# Shaping a nanobody against a tick MATH domain

Our target was a TRAF1-6 MATH domain-containing protein from Rhipicephalus: MFPGPYRAASKAGVFIGMLAFYDIYAKHELLTKDSDLEYIAVHGTVGGYAIYVDCWLQREDNGEDTVHFSPRLCGGEWDHYLQWPFSKKITVIVTHLTNSEKDIRLPMKEVSGHDYIKKPDSASCNLPVDSEDVKWKDLELNGFIVNKTLYVNIEFE

We began with this nanobody: EVQLVESGGGLVQPGGSLRLSCAASGRTSSIRLMGWFRQAPGQEREFVALIYKSDESTDYSDSAKGRFTISRDNAKNTVYLQMNSLKPEDTGVYFCAAQFVRESNKLYWGQGTQVTVSS

Structure prediction before any mutation:
């Protein structure tokens, strides 16, 4: 049985949520020498927190393409019941549908600035933070993209 | 490196309007977003508005919604803040800011432009 796109929380008290970046090849095909940056934004909820996660695709000067992720906390219906300022560690888990041992964990740097961790203004999002990069070629060649879709799990620890 | 130059500040009566401009020059590739922050005397700098470069999506603080509009001129790497229905509490120094992809927790700042709303 395949592990699929979902992951369990790593331990008690940890929250996790799955996001899917559909049609990612369509965005990758837009990268050129003159248009070297594209992204897809997906909305989700983790542990009651509303978020967007931006998946960034970038063509480097050496011609190699990289991928990274930028979570941002957004105004959500549960905000009055949640801990603010935000204090959890965020990890993006690039999710391998058939072999969970291949998952790639991309932790964020410590998130501490007011405009990143405050309770968001209604109907808006805080400033984004960035994950580490992963090579596009590694995602494509190692089977992370299935039916033109890249799956991630966002972990709040 | 990137340079951000603000203009358009000044003195205006309550209920009036101002349009701020911010021109980005130098290193402008990979700018993810540009925005405006403001600082009143004795207060911390606070978010006002931002705009994403790639799709021009925008976000506003609660105090700015409905009165302020951020926009950009892609050809000139310039963002604007149209401020309508100005109030005395809008008084402060308005700073242009830019954030680059991969440079999280870092904002690049202009020198600021003074906005004063008083009779």
């Amino acid at each position: 049985m395949f592990p699929g796109p979902y992951r369990a929380a790593s331990k008690a008290g940890v929250f996790i949520g799955m996001l899917a970046f559909y049609d990612i090849y369509a965005k990758h095909e837009l990268l050129t020498k003159d248009s070297d940056l594209e992204y897809i934004a997906v909305h989700g909820t983790v542990g009651g927190y509303a978020i967007y996660v931006d998946c960034w695709l970038q063509r480097e000067d050496n011609g190699e393409d990289t991928v990274h992720f930028s979570p941002r906390l957004c105004g959500g219906e549960w905000d009055h019941y949640l801990q603010w300022p935000f204090s959890k560690k965020i990890t993006v888990i690039v999710t391998h549908l058939t072999n969970s041992e291949k998952d790639i964990r991309l932790p964020m740097k410590e998130v501490s600035g007011h405009d990143y961790i405050k309770k968001p203004d209604s109907a808006s999002c805080n400033l984004p933070v960035d994950s580490e990069d992963v090579k596009w070629k590694d995602l494509e060649l190692n089977g992370f993209i299935v039916n033109k879709t890249l799956y991630v799990n966002i972990e709040f620890e | 490196e990137v340079q951000l130059v603000e203009s358009g500040g000044g003195l205006v009566q309550p209920g009036g309007s101002l349009r701020l401009s911010c021109a980005a020059s130098g290193r402008t590739s990979s700018i993810r977003l540009m925005g405006w922050f403001r600082q009143a005397p004795g207060q911390e700098r606070e978010f006002v508005a931002l705009i994403y470069k790639s799709d021009e999506s925008t976000d506003y603080s609660d105090s700015a919604k409905g009165r302020f509009t951020i926009s950009r001129d892609n050809a000139k790497n310039t963002v604007y803040l149209q401020m309508n229905s100005l109030k005395p509490e809008d008084t402060g120094v308005y700073f242009c800011a830019a954030q680059f992809v991969r440079e999280s927790n870092k904002l690049y700042w202009g020198q600021g432009t003074q906005v004063t709303v008083s009779s």

The site spanned several target strands, bearing Y39, W56 and R72, and a loop running through L127, P128 and D130. All three nanobody CDR loops reached it. Numbering is sequential along each chain, not by an antibody scheme. Every structure, and every verdict on binding, was computed rather than measured.

## Round 1: R32S/V101A

From what the model said, R32S/V101A likely diminished binding greatly. In CDR1, R32 had rested on target W56 and P128, hydrogen-bonded to S70 and formed a salt bridge with D130. In CDR3, V101 had touched target L37. With both shortened, the binder could not be placed reliably, and we cannot divide the blame.

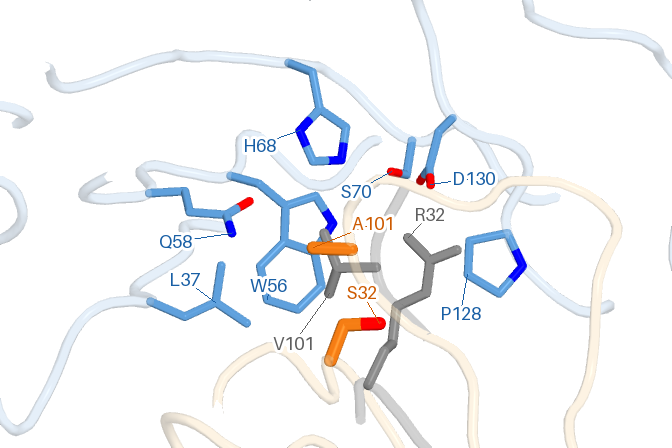
R32S/V101A near target L37, W56 and D130, with old side chains gray, new ones orange and target residues blue. Here and below, any dashes link polar atoms that lie close in one sampled model; the text counts only contacts that most of the models share.

## Round 2: L33V

Predicted affinity following L33V turned out much lower. This CDR1 leucine had leaned against target P128, and with valine no dependable binding arrangement emerged. Both are hydrophobic, so shape probably mattered: valine is shorter and branches right beside the backbone.

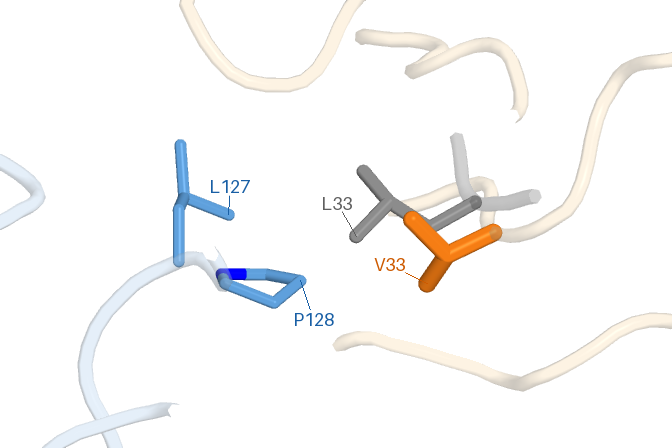
L33V beside target L127 and P128.

## Round 3: S54N

With the binder carrying S54N, its computed affinity rose sharply. The CDR2 serine had only grazed target Y39. Asparagine settled against that ring and hydrogen-bonded to the target backbone at L37, suggesting that its longer polar side chain bridged a gap in this design. This became the running best.

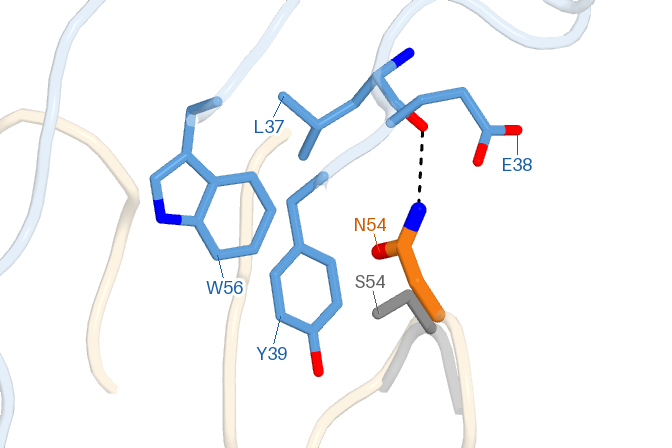
S54N near target L37, E38, Y39 and W56.

## Round 4: D59N/R102K/N105R/L107F

Swapping in D59N/R102K/N105R/L107F left a far weaker predicted binder. In CDR2, N59 kept the aspartate's backbone bond with target C125 but lost S124. In CDR3, K102 preserved the salt bridges to target E60 and D133, R105 added one to target E110, and F107 stayed on target L127. Elsewhere, binder N54 lost its bond to target L37. So a new salt bridge was no guarantee of progress.

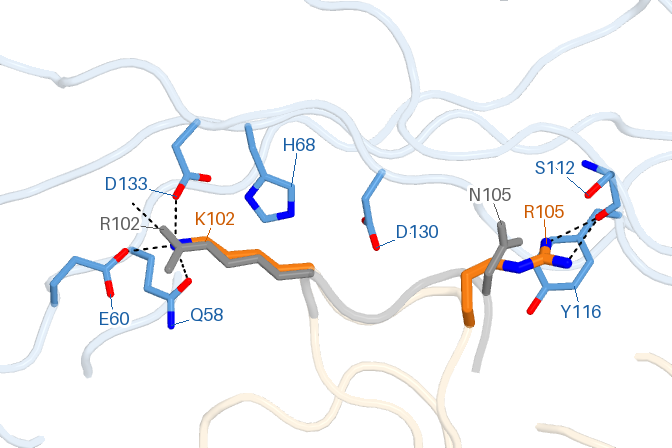
R102K/N105R among target E60, S112, Y116 and D133.

## Round 5: Y52F/N54T/D55T/F100S

According to the model, Y52F/N54T/D55T/F100S likely reduced binding. Lacking a hydroxyl, binder F52 lost the hydrogen bond to target R72. Binder T54 bonded to target D54 instead of L37, and binder T55 to target R72 instead of Y39. Binder position 100 had scarcely been involved. CDR2 had changed partners, perhaps for poorer ones, but no substitution was tested alone.

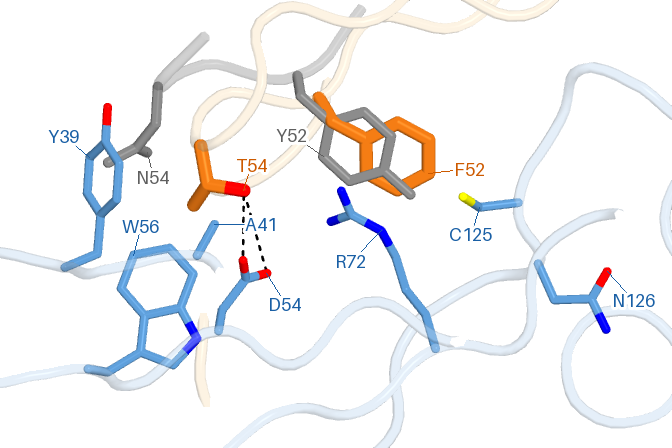
Y52F/N54T near target Y39, D54 and R72, with the old binder laid onto the new pose.

## Round 6: S104R

Modelled affinity after S104R came out far lower. This CDR3 serine had nestled against target V129 and D130, with hydrogen bonds involving both backbones. Arginine reached target S131 and formed a salt bridge with E132, but gave up the bonds to D130 and Y116. A small residue apparently let the two chains lie close.

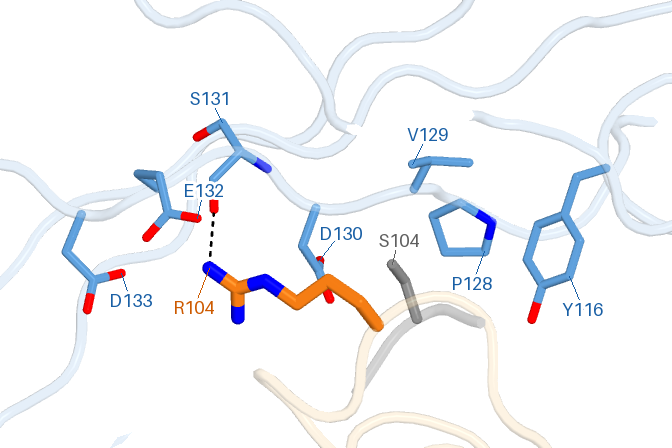
S104R beside target V129, D130, S131 and E132.

## Round 7: L33T/V101N

When the binder carried L33T/V101N, its expected affinity fell steeply. Threonine lost the leucine's hold on target L127 and P128. Binder N101 gained hydrogen bonds to target Q58 and H68 but left W56. Both substitutions put polar groups where hydrophobic packing had been, a plausible cost.

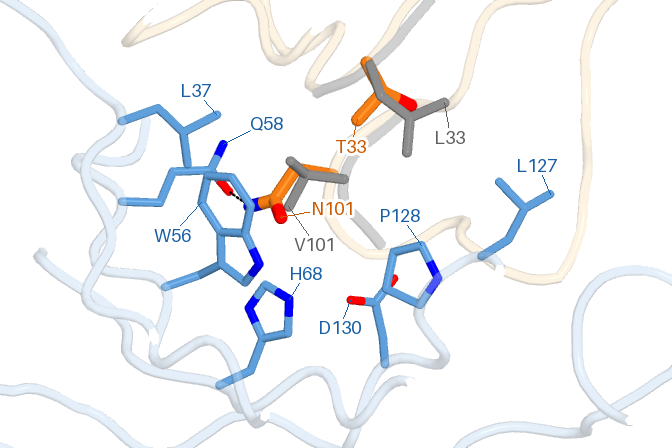
L33T/V101N among target W56, Q58, H68, L127 and P128.

## Round 8: R32K/Y52L/N54A/R102D

Introducing R32K/Y52L/N54A/R102D made for a much weaker binder in the prediction, with no trustworthy placement. Binder R32, Y52 and N54 had all supplied hydrogen bonds, while R102 had paired with target E60 and D133. An aspartate facing those acids should be repelled, though any of the substitutions could have contributed.

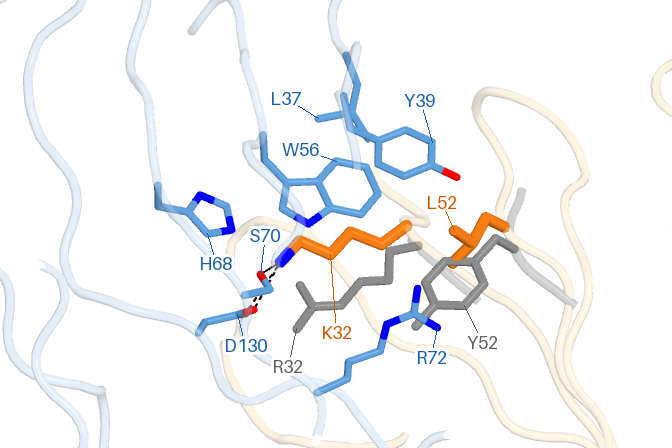
R32K/Y52L near target W56, S70, R72 and D130.

## Round 9: L33I/D59E/N105F/L107V

The model indicated that L33I/D59E/N105F/L107V likely weakened binding severely. Binder L33 and L107 had both touched target L127, while binder D59 and N105 had bonded to the target backbone at C125 and E110, respectively. The new complex was too uncertain to interpret. Notice, though, that isoleucine branches beside the backbone, like the valine and threonine tried at 33.

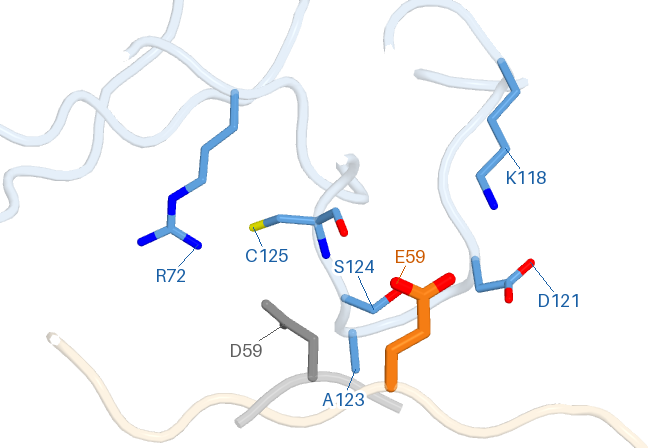
D59E near target R72, S124 and C125.

## Round 10: S30Y/L33F

Computed affinity following S30Y/L33F turned out higher. Binder S30 had merely brushed target Q58; tyrosine lay against target D36, L37 and Q58 and bonded to the backbone of R59. Binder F33 kept target L127, although binder Y52 lost target R72. The added aromatic surface in CDR1 probably helped, and the pair joined S54N in the running best.

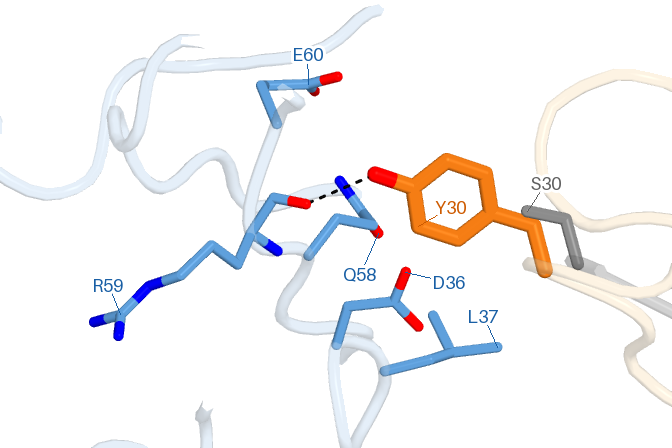
S30Y beside target D36, L37, Q58 and R59.

## Round 11: S29H/D59M/Q99M/R102Y

With S29H/D59M/Q99M/R102Y in place, predicted affinity dropped a long way, and no convincing complex formed. Binder S29 had been peripheral, but D59 had bonded to target S124 and C125, and binder Q99 to target Y116. Methionine is a poor substitute for such polar groups, and tyrosine at 102 offered no charge to target E60 and D133. Those losses may have added up.

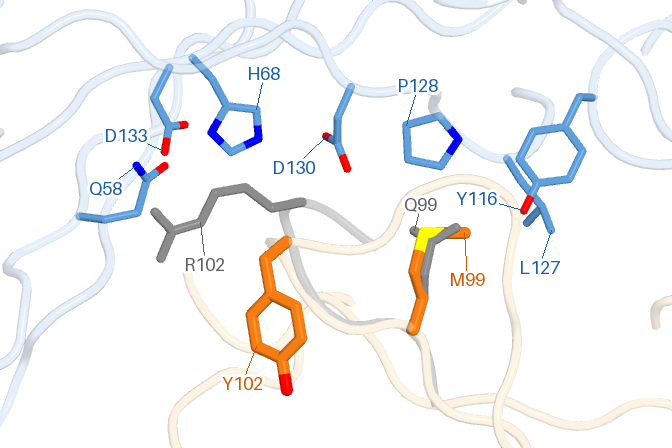
Q99M/R102Y near target Y116, D130 and D133, with the variant laid onto the earlier design's pose.

## Round 12: D55G/F100K/R102K/N105G

Swapping in D55G/F100K/R102K/N105G left a stronger predicted binder. K102 kept the salt bridges to target E60 and D133 and added hydrogen bonds to Q58 and T66. The backbone of binder G105 bonded to target Y116, which asparagine had hardly reached. Neither G55 nor K100 made lasting contact, and binder N54 let go of target L37 as binder K53 took over that bond.

The extra positive charge may have suited this acidic site. Still, R102K had also appeared in a losing set, so the credit belongs to the group. All four entered the running best.

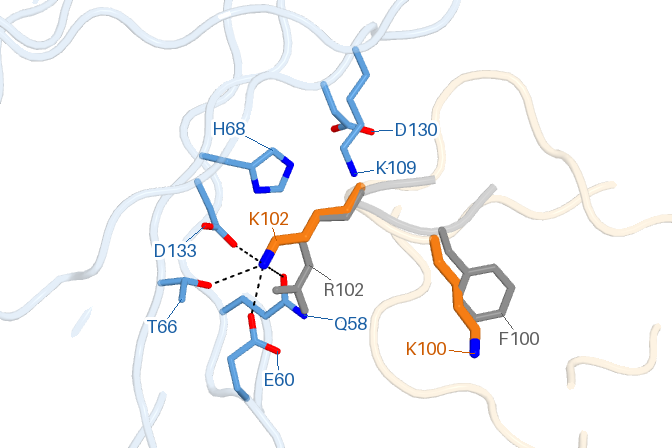
F100K/R102K among target Q58, E60, T66, D130 and D133.

## Round 13: N54T/Q99M/E103H/S104Y

By the model's account, N54T/Q99M/E103H/S104Y likely diminished binding. Binder T54 gained packing on target Y39, and binder M99 traded a hydrogen bond to target Y116 for nonpolar contact. Binder H103 and Y104 lost the bonds to target D130, the tyrosine lying against K109 instead. Bulk at 104 may again have disturbed the close backbone pairing.

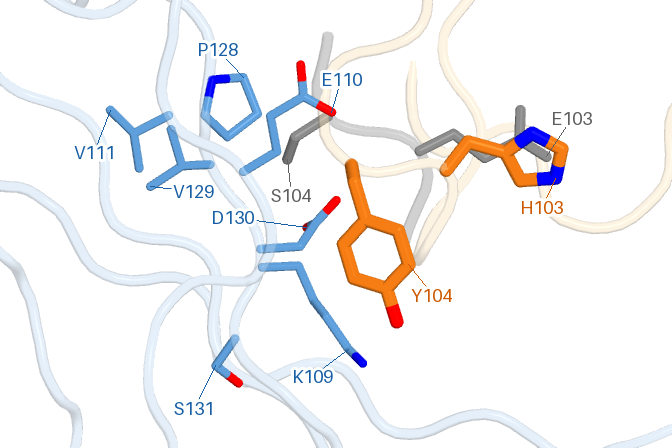
E103H/S104Y near target K109, V129 and D130.

## Round 14: R32W

Affinity following R32W was computed to be far lower. Tryptophan still covered target W56 and P128, and touched S70 and D130, but the hydrogen bond and salt bridge were gone. This lone substitution suggests that packing could not replace arginine's polar contacts.

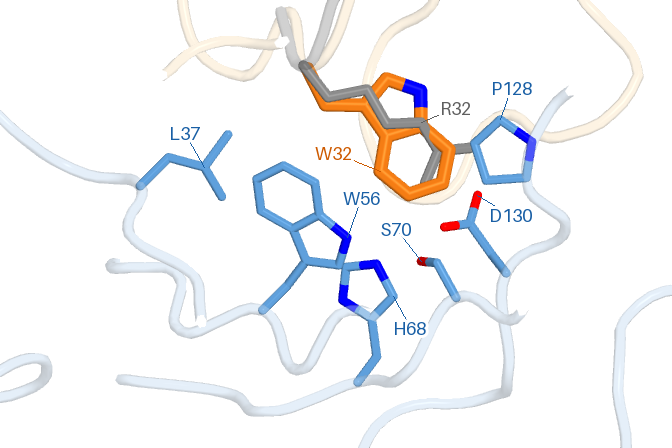
R32W among target W56, S70, P128 and D130.

## Round 15: N54D

With the binder carrying N54D, its predicted affinity held roughly steady. By now the asparagine only skimmed target E38. Aspartate gained a hydrogen bond to target Y39, while binder E56 lost its salt bridge to target K27. Perhaps these offset each other. The running best kept N54.

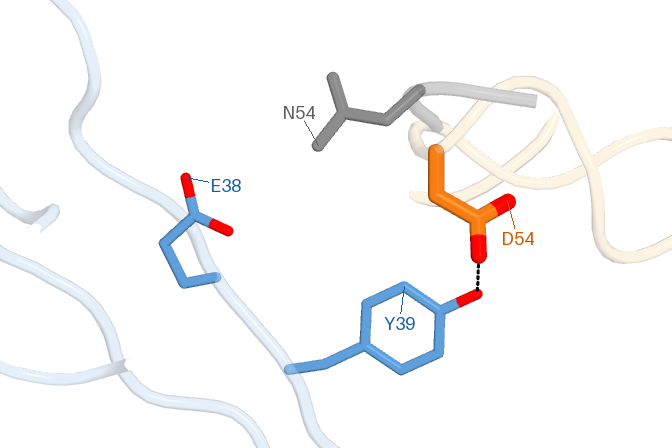
N54D beside target E38 and Y39.

## What this target wants from a binder

The best design carried S30Y/L33F/S54N/D55G/F100K/R102K/N105G and was predicted to bind far better than the start, with a confidently modelled interface.

Here is its sequence: EVQLVESGGGLVQPGGSLRLSCAASGRTSYIRFMGWFRQAPGQEREFVALIYKNGESTDYSDSAKGRFTISRDNAKNTVYLQMNSLKPEDTGVYFCAAQKVKESGKLYWGQGTQVTVSS

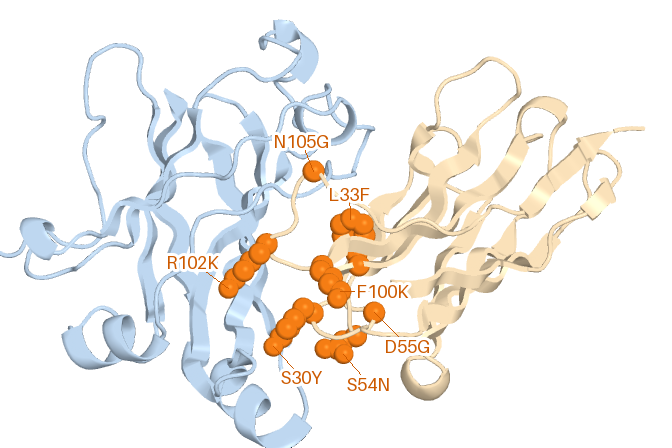
The final complex, with the target pale blue, the binder pale orange and side chains that differ from the start as orange spheres.

So what should we take away? In CDR1, the predictions favored arginine at 32, combining packing on target W56 with a salt bridge to D130. They also favored tyrosine at 30 together with phenylalanine at 33, which, like leucine, covered target L127 and P128.

In CDR3, they favored a positive residue at 102 facing target E60 and D133, hydrophobic valine at 101, glutamine at 99 for target Y116, and a small serine at 104 against the target's D130 loop. In CDR2, the leading designs retained Y52 and D59, though neither was changed alone. Asparagine beat serine at 54, and aspartate did about as well once its neighbours had changed.

The predictions argued against replacing binder R32, putting a beta-branched residue at 33, removing the positive charge at 102 or enlarging 104, although the evidence at 102 came only from combined substitutions. New contacts seldom appeared to compensate for disturbing the grip on target L127 through D130.